Mutational analysis of a 76-residue minibinder against an alphaproteobacterial VOC domain-containing protein

Target sequence: MFKWIDHIVVRVKDIEEGLRDYEGKMGLKRREDPKDMPEIGMKRAILPLGDDGRFIEICEPLGEGAIGSALAKHGEGLHLVALGVDDLQAAKTEMESNGARLIEAGSMVFVHPKDGHGVMYQLVERK

Starting binder sequence: MKKRTLKEAQEHLKKYPEKVTDFVAENAQSLYDASGEEADRAIESILRRARKYFDLSEEQMDVIRNFLEGVAAEFE

The two are predicted to dock like this:
């Protein structure tokens, strides 16, 4: 069912400072320059790990949105963990049979926060 | 009158354009740690922005509202 940790999302106050630290101090390299996504309230940069499609995503607030709300409440830190699966529908079925509560919006599937013990988990399908 | 359950709203959302469902899913993350009036304000903010960014019918807006309200109720 779960095969890997696909990526994590980190809230940062300033994406250029975050990139300076992740690249300059941790030795990562951005995939591309930061992208503005105002409709979902963030600027985003992606820092690949290895060559298997895993990455760290760092996000700065841009207008109203979940990143800004979470930053105001909790500060910088881990926003969510995305777990990779081969077959999303099979994973959903198995988790629900085990009693998990899932929140689905289109192709995005999240684990109910009470089942995640304070960590927001997203399921992502990679083939 | 037409109050959809969370599950019914989720089924309708599957048929919407991907940009709309991504918007809804990403913004619904605000509800995970919101309570009472805070959750209500977040829902209204999301709905206003949905109208701003997309050309949605009243039925589509109702589905999104039912989904967001359902998510908030599950979190409580």
């Amino acid at each position: 069912m779960f095969k890997w940790i696909d990526h994590i999302v980190v809230r940062v106050k300033d994406i250029e400072e975050g990139l300076r630290d992740y690249e300059g101090k941790m030795g990562l390299k951005r995939r591309e320059d930061p992208k503005d996504m105002p409709e979902i309230g963030m600027k985003r940069a992606i820092l690949p790990l290895g060559d298997d499609g895993r990455f760290i995503e760092i996000c700065e607030p841009l207008g109203e949105g979940a990143i800004g709300s979470a930053l105001a409440k909790h500060g910088e830190g881990l926003h969510l963990v995305a777990l990779g699966v081969d077959d999303l529908q099979a994973a959903k079925t198995e988790m629900e049979s085990n009693g998990a509560r899932l929140i689905e919006a289109g192709s995005m599937v999240f684990v109910h926060p009470k089942d995640g013990h304070g960590v927001m988990y997203q399921l992502v399908e990679r083939k | 009158m037409k109050k959809r359950t969370l599950k019914e709203a989720q089924e309708h959302l599957k048929k919407y354009p991907e940009k709309v469902t991504d918007f809804v899913a990403e913004n619904a993350q605000s509800l995970y740690d919101a309570s009472g009036e805070e959750a209500d304000r977040a829902i209204e903010s999301i709905l206003r922005r949905a109208r701003k960014y997309f050309d949605l019918s009243e039925e589509q807006m109702d589905v999104i509202r039912n989904f967001l309200e359902g998510v908030a109720a599950e979190f409580e």

All structures and binding outcomes described here were predicted by computation, and none was measured.

Step 1. Lys14Leu + Glu38Leu was computed to be unfavorable relative to the starting design, the initial baseline. In binder helix 1, Leu14 replaced a positive charge near target Lys92 and packed against target Gly106. In helix 3, Leu38 could not keep the glutamate's salt bridge to target Lys73, and binder Asp33 lost its bridge to the same lysine. Losing both may have outweighed the new packing, and the pair was discarded.

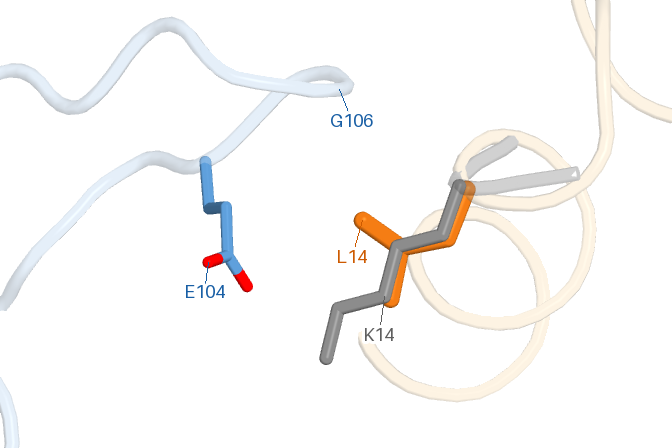
Lys14Leu near target Glu104 and Gly106, with the old side chain in gray, the new one in orange and target residues in blue. Dashes in these pictures mark polar contacts in a single prediction; the description keeps to bonds found in a majority of the models.

Step 2. Phe23Leu + Arg49Tyr + Phe67Leu was computed to be strongly unfavorable and was dropped. In the baseline, Phe23 (helix 2) lay against target Glu39, Arg49 (helix 3) formed a salt bridge with target Glu64, and Phe67 (helix 4) covered the target strand from Ile103 to Ala105. The variant could not be placed reliably, so its contacts were unknown. Removing two aromatic rings and a complementary charge plausibly weakened three anchors at once.

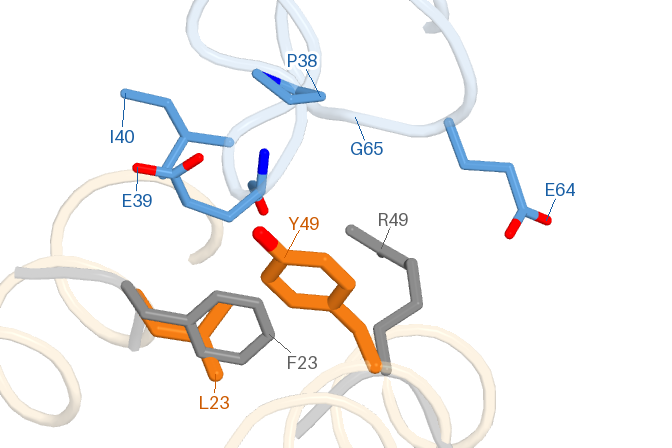
Arg49Tyr and Phe23Leu, laid onto the earlier design's pose, near target Glu39, Ile40 and Glu64.

Step 3. Tyr32Leu + Arg49Glu + Glu74Leu gave an unfavorable computed result, again with an uncertain binding mode, and was not kept. Tyr32, in helix 2, had rested on a hydrophobic patch of target Ile103, Phe110, Pro113 and Met120, while Glu74, in helix 4, had hydrogen-bonded through its backbone to target His112. Leucine might cover that patch less fully, and Glu49 might repel target Glu64, but neither explanation was tested alone.

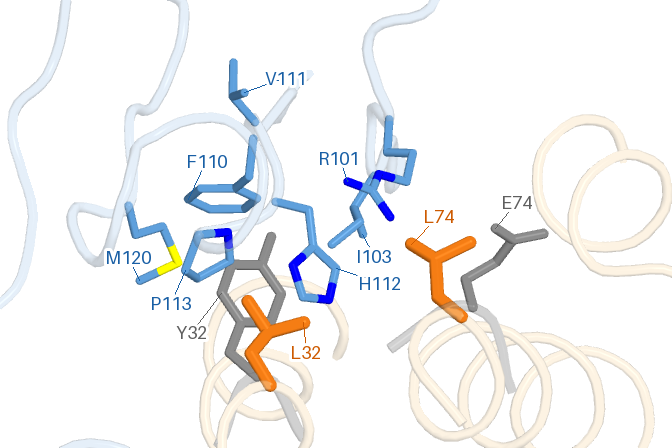
Tyr32Leu and Glu74Leu with target Ile103, Phe110, His112, Pro113 and Met120.

Step 4. Gln10Glu + Glu38Gln was computed to be neutral, leaving the baseline in place. Glu10, in helix 1, preserved the hydrogen bond to the backbone of target Glu104 and added packing on that residue. Gln38 only grazed target Lys73, while binder Leu13 and Asn27 gained contacts with target Ala105 and Glu39, respectively. The Glu38 salt bridge thus appeared dispensable or replaceable.

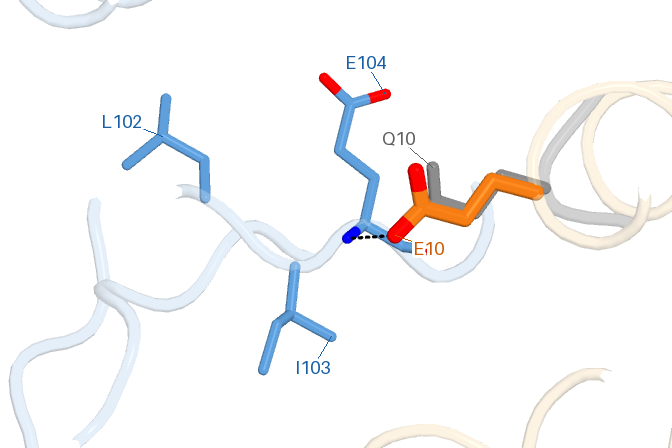
Gln10Glu beside target Leu102, Ile103 and Glu104.

Step 5. Tyr53Glu made no appreciable computed difference and was not adopted. The tyrosine, in helix 3, had packed on target Glu39, whereas the glutamate found no lasting partner. That packing probably contributed little.

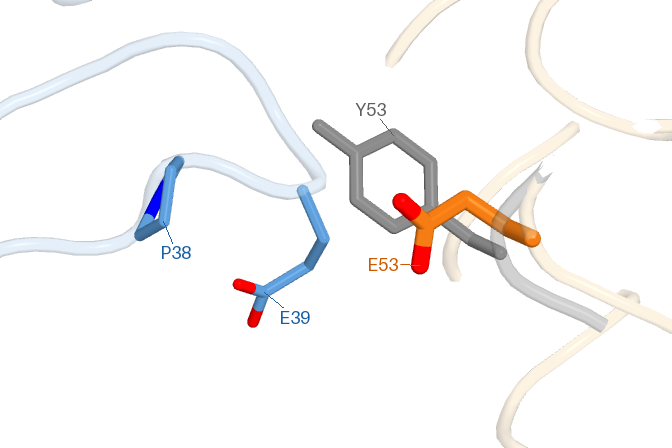
Tyr53Glu near target Pro38 and Glu39.

Step 6. Ser45Asn was computed to be favorable and became the baseline. Ser45, in helix 3, had scarcely reached target Glu64, but Asn45 formed a hydrogen bond with it. The longer side chain, with an amide able to donate to an acidic partner, was the likely source of the gain.

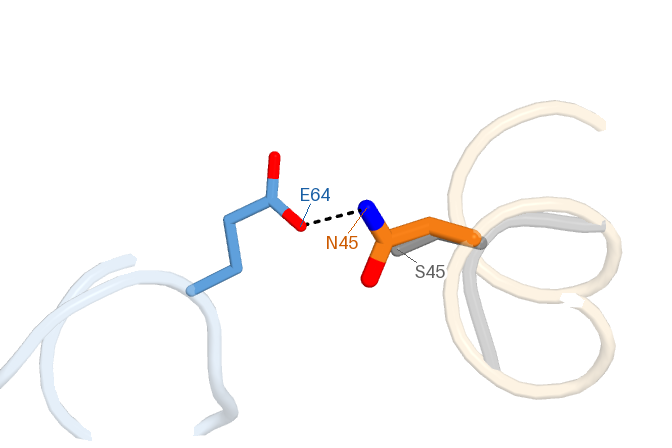
Ser45Asn beside target Glu64.

Step 7. For Gln10Tyr the computed effect was unfavorable, and glutamine was retained. Tyrosine still packed on and hydrogen-bonded to target Glu104, but the bond to its backbone was gone. Binder Tyr32 gained a hydrogen bond to the backbone of target Val119 while leaving target Ile103 and Phe110, and the Arg49 salt bridge to target Glu64 disappeared. The bulky ring may have shifted the binder in a way that glutamate had not.

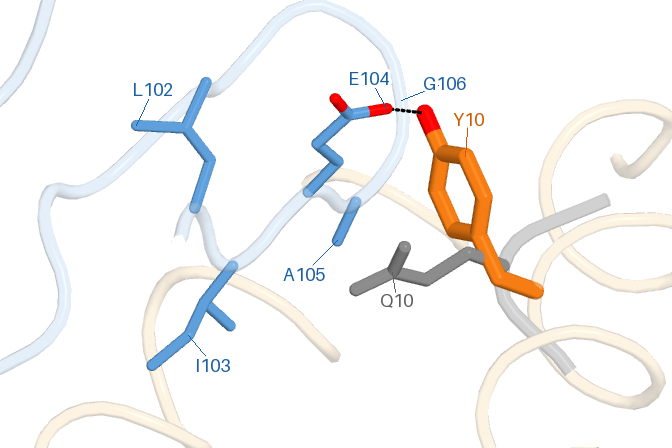
Gln10Tyr alongside target Leu102 through Gly106.

Step 8. Phe23Trp + Glu26Thr + Asn27Pro, all in helix 2, was computed to be strongly unfavorable and was rejected. Phe23 had packed on target Glu39, Glu26 had lain against target Ile40 and Met108, and Asn27 had hydrogen-bonded to the backbone of target Glu39. No dependable placement emerged for the variant. Proline lacks the backbone hydrogen a helix needs and may have distorted this one, although the larger Trp23 or shorter Thr26 could also have been responsible.

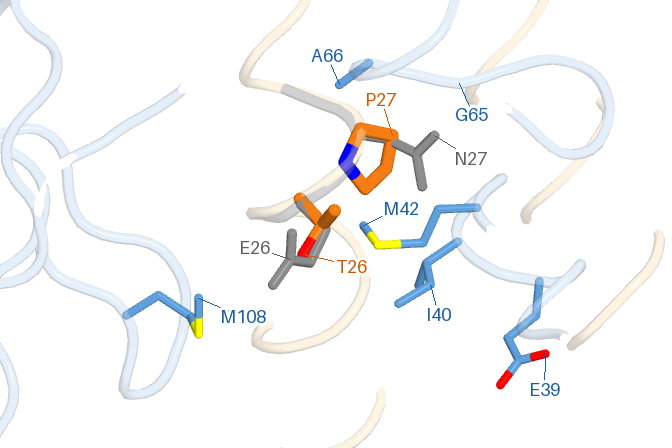
Glu26Thr and Asn27Pro near target Glu39, Ile40, Ala66 and Met108.

Step 9. With Asp22Glu + Phe75Glu the computed outcome was essentially unchanged, so the baseline stood. The longer Glu22, in helix 2, packed on target Met108, which aspartate had only brushed. In helix 4, Glu75 traded the ring's contacts with target Ile103, His112 and Pro113 for a hydrogen bond from its backbone to target Lys114, and binder Tyr32 left target Phe110. Gains and losses may have cancelled.

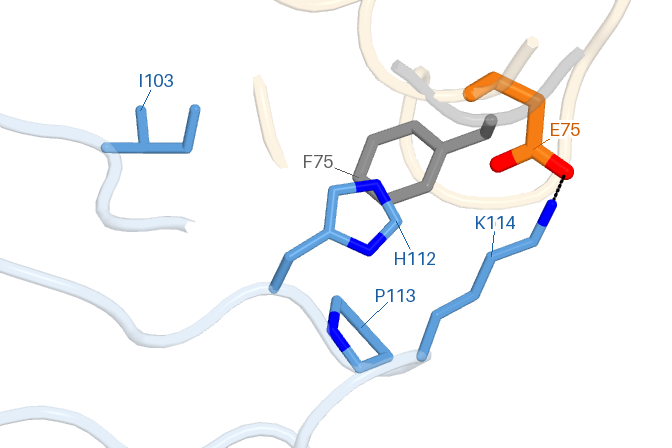
Phe75Glu with target Ile103, His112, Pro113 and Lys114.

Step 10. Asp33Leu was computed to be unfavorable and was set aside. Asp33, in the loop after helix 2, had made a salt bridge to target Lys73, a hydrogen bond to it through the binder backbone, and another to target His74. Leucine made only glancing contact with these residues and target Pro113, apparently giving up the polar bonds without supplying useful packing.

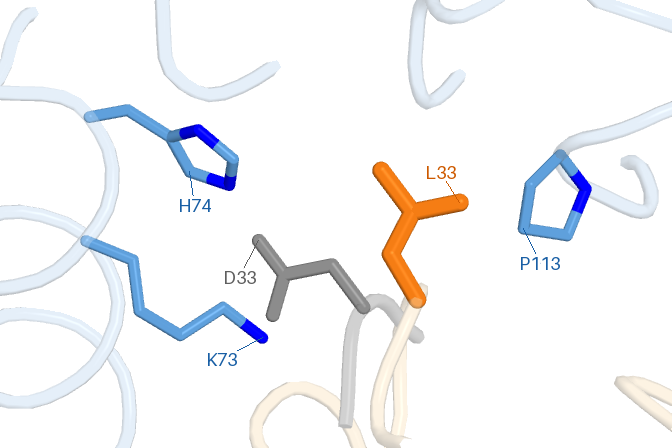
Asp33Leu near target Lys73, His74 and Pro113.

Step 11. Tyr32Phe was neutral by computation and did not replace the baseline. Phenylalanine packed on the same four target residues, Ile103, Phe110, Pro113 and Met120, suggesting that the hydroxyl was unnecessary on this nonpolar patch. Elsewhere, binder Asp33 gained packing on target Lys73, and binder Phe67 lost it on target Ile103.

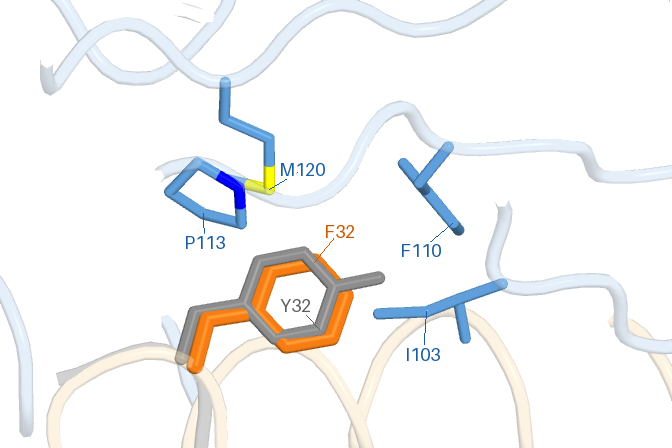
Tyr32Phe with target Ile103, Phe110, Pro113 and Met120.

Step 12. Gln10Tyr + Ala34Ser + Glu74Ile was computed to be markedly unfavorable and was discarded. Tyr10 exchanged the hydrogen bond to the backbone of target Glu104 for other contacts spanning target Glu104 to Gly106. Ser34, in the loop, stayed as marginal to target Lys73 as alanine had been, and Ile74 added packing on target Ile103 and His112. However, binder Tyr32 again left target Ile103 and Phe110, and binder Phe67 left target Ile103. The resemblance to step 7 implicated Tyr10 in part, and suggested that new peripheral contacts did not compensate for disturbed central packing.

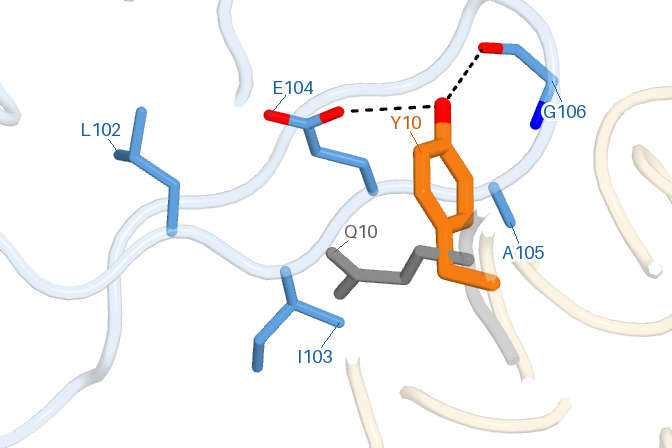
Gln10Tyr with target Leu102, Ile103, Glu104, Ala105 and Gly106.

Step 13. Ala25Gly + Tyr32Phe + Glu76Gln was computed to be favorable, and all three mutations entered the baseline. Gly25, in helix 2, replaced alanine's packing on target Met108 with faint contacts to target Ala105, Met108 and Phe110. Phe32 held the hydrophobic patch, and the terminal residue 76 had no stable partner before or after. Binder Thr21 gained packing on target Ala105, and Asp33 on target Lys73. Because Tyr32Phe alone had been neutral, the gain probably involved the other mutations, perhaps through a closer approach of helix 2, though the contacts did not settle this.

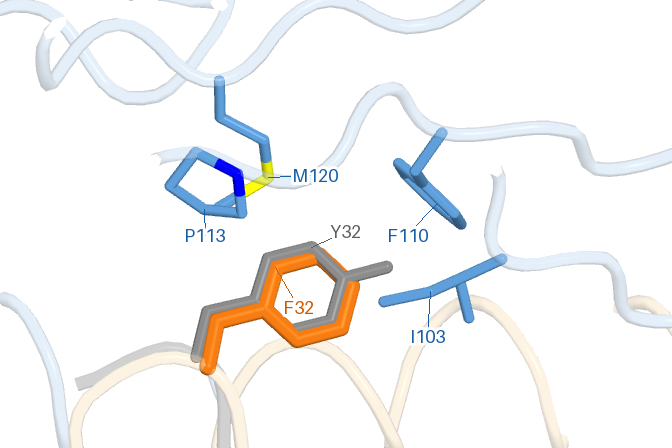
Tyr32Phe against target Ile103, Phe110, Pro113 and Met120.

Step 14. Asp22Thr + Asp33Tyr had a favorable computed effect and was carried forward. Thr22 packed on target Met108, where aspartate had made little contact. Tyr33 gave up the salt bridge to target Lys73 and the hydrogen bond to target His74, but kept its backbone bond to Lys73 and packed on target His74 and Pro113. Binder Phe32 gained packing and a hydrogen bond with target His112, and Glu74 bonded through its backbone to target Arg101, while Phe75 left target Pro113. A broad ring may have supplied the packing that Leu33 lacked, although the two mutations were not separated.

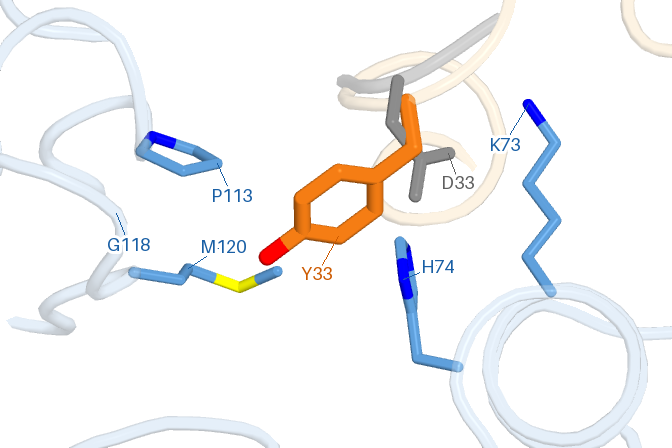
Asp33Tyr with target Lys73, His74, Pro113, Gly118 and Met120.

Step 15. Gln29Phe + Phe75Leu was computed to be strongly unfavorable and was not retained. Gln29, in helix 2, had hydrogen-bonded to target His79 and packed on target Phe110 and Met120. Phe29 contacted target Ala66, His79, Leu80 and Met120 but could not form that bond. Leu75 touched target His112 and Pro113, losing target Arg101, Ile103 and Lys114. Despite gains at binder residues 33 and 74, binder Thr21, Asn27 and Phe32 each lost an interaction, suggesting that helix 2 had been unseated.

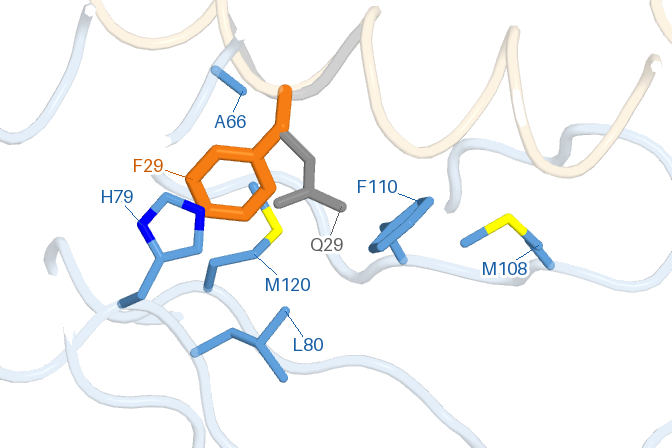
Gln29Phe among target Ala66, His79, Leu80, Phe110 and Met120.

Step 16. Asn45Tyr + Tyr53Phe + Phe67Arg carried a large unfavorable computed effect, and the baseline was kept. Tyr45 packed on target Glu64 without the hydrogen bond, Phe53 remained on target Glu39, and Arg67 only skimmed target Leu102 and Ile103. Binder Lys14 gained a salt bridge to target Glu104, but Gln10 lost its bond to that residue's backbone, and Thr21 traded its packing for a backbone hydrogen bond with target Gly106. The likeliest costs were the lost Asn45 bond and the replacement of a strand-covering ring by a flexible, charged side chain.

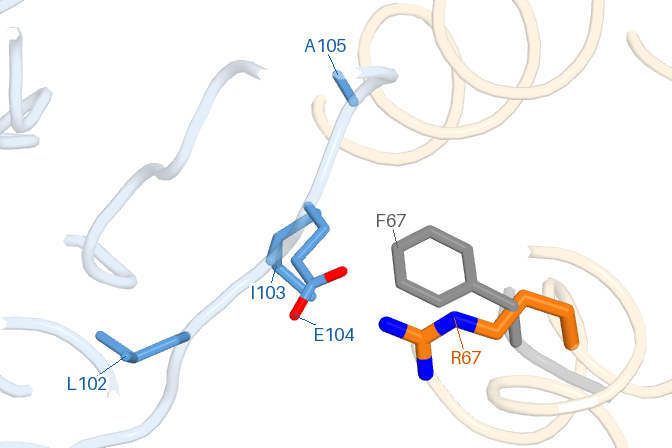
Phe67Arg beside target Leu102 through Ala105.

Step 17. Val71Ile was computed to be neutral, and valine stayed. Both residues packed from helix 4 onto target Ile103, so the additional carbon appeared to be tolerated without benefit.

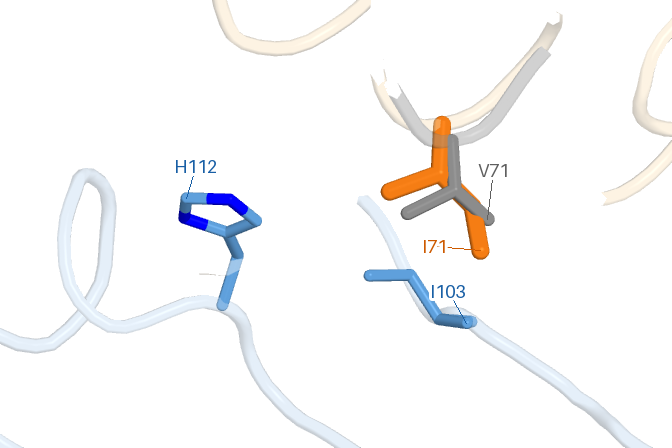
Val71Ile near target Ile103 and His112.

Step 18. Thr22Ile + Glu26Gln was computed to be strongly unfavorable and was dropped. Both positions still packed on target Met108, and residue 26 on target Ile40, so local contacts did not explain the result. Farther away, binder Phe75 regained target Pro113, but the salt bridge from binder Lys7 to target Glu96 was lost, as were hydrogen bonds from Asn27 to target Glu39 and from Phe32 to target His112.

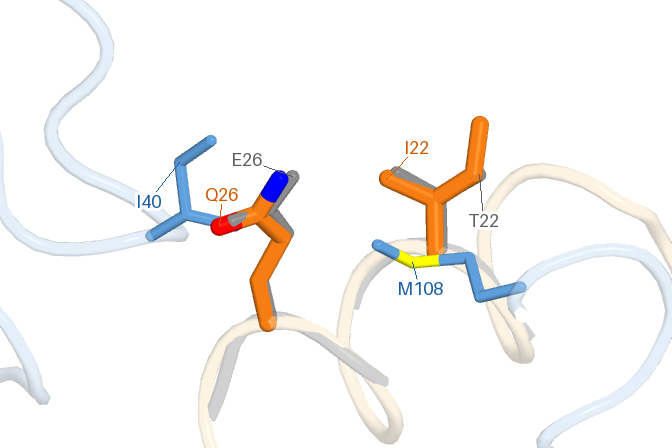
Glu26Gln and Thr22Ile with target Ile40 and Met108.

The best design was that of step 14, carrying Asp22Thr + Ala25Gly + Tyr32Phe + Asp33Tyr + Ser45Asn + Glu76Gln. It was computed to be far more favorable than the start, with a confidently predicted interface.

Final binder sequence: MKKRTLKEAQEHLKKYPEKVTTFVGENAQSLFYASGEEADRAIENILRRARKYFDLSEEQMDVIRNFLEGVAAEFQ

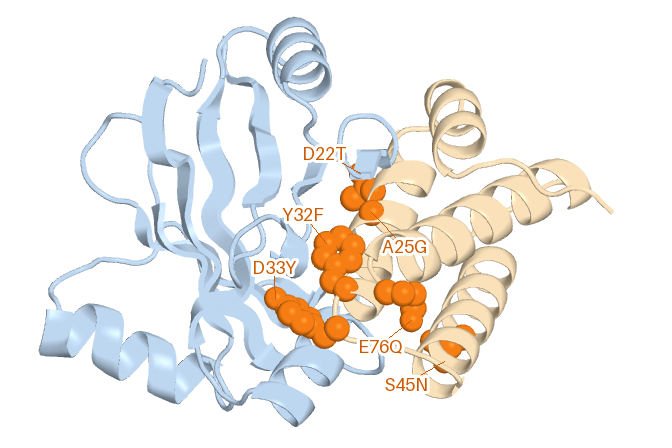
The final complex, with the target in pale blue, the binder in pale orange and side chains that differ from the start as orange spheres.

Overall, the predictions favored nonpolar coverage of target Ile103, Phe110, Pro113 and Met120, centered on an aromatic ring at binder position 32 and flanked by Phe67 and Val71 or Ile71. Around this patch they favored Tyr33 against target His74 and Pro113, Thr22 and Glu26 against target Met108, and polar side chains with suitable partners: Gln10 for the backbone of target Glu104, Gln29 for target His79, and Asn45 and Arg49 for target Glu64. Binder positions 38 and 53 appeared more permissive.

The predictions disfavored tyrosine at binder position 10 and leucine at 33. On the weaker evidence of combined mutations, they also disfavored proline in helix 2, replacing the rings at 32 or 67, removing the polar groups at 29, 45 or 49, and even conservative joint changes at 22 and 26.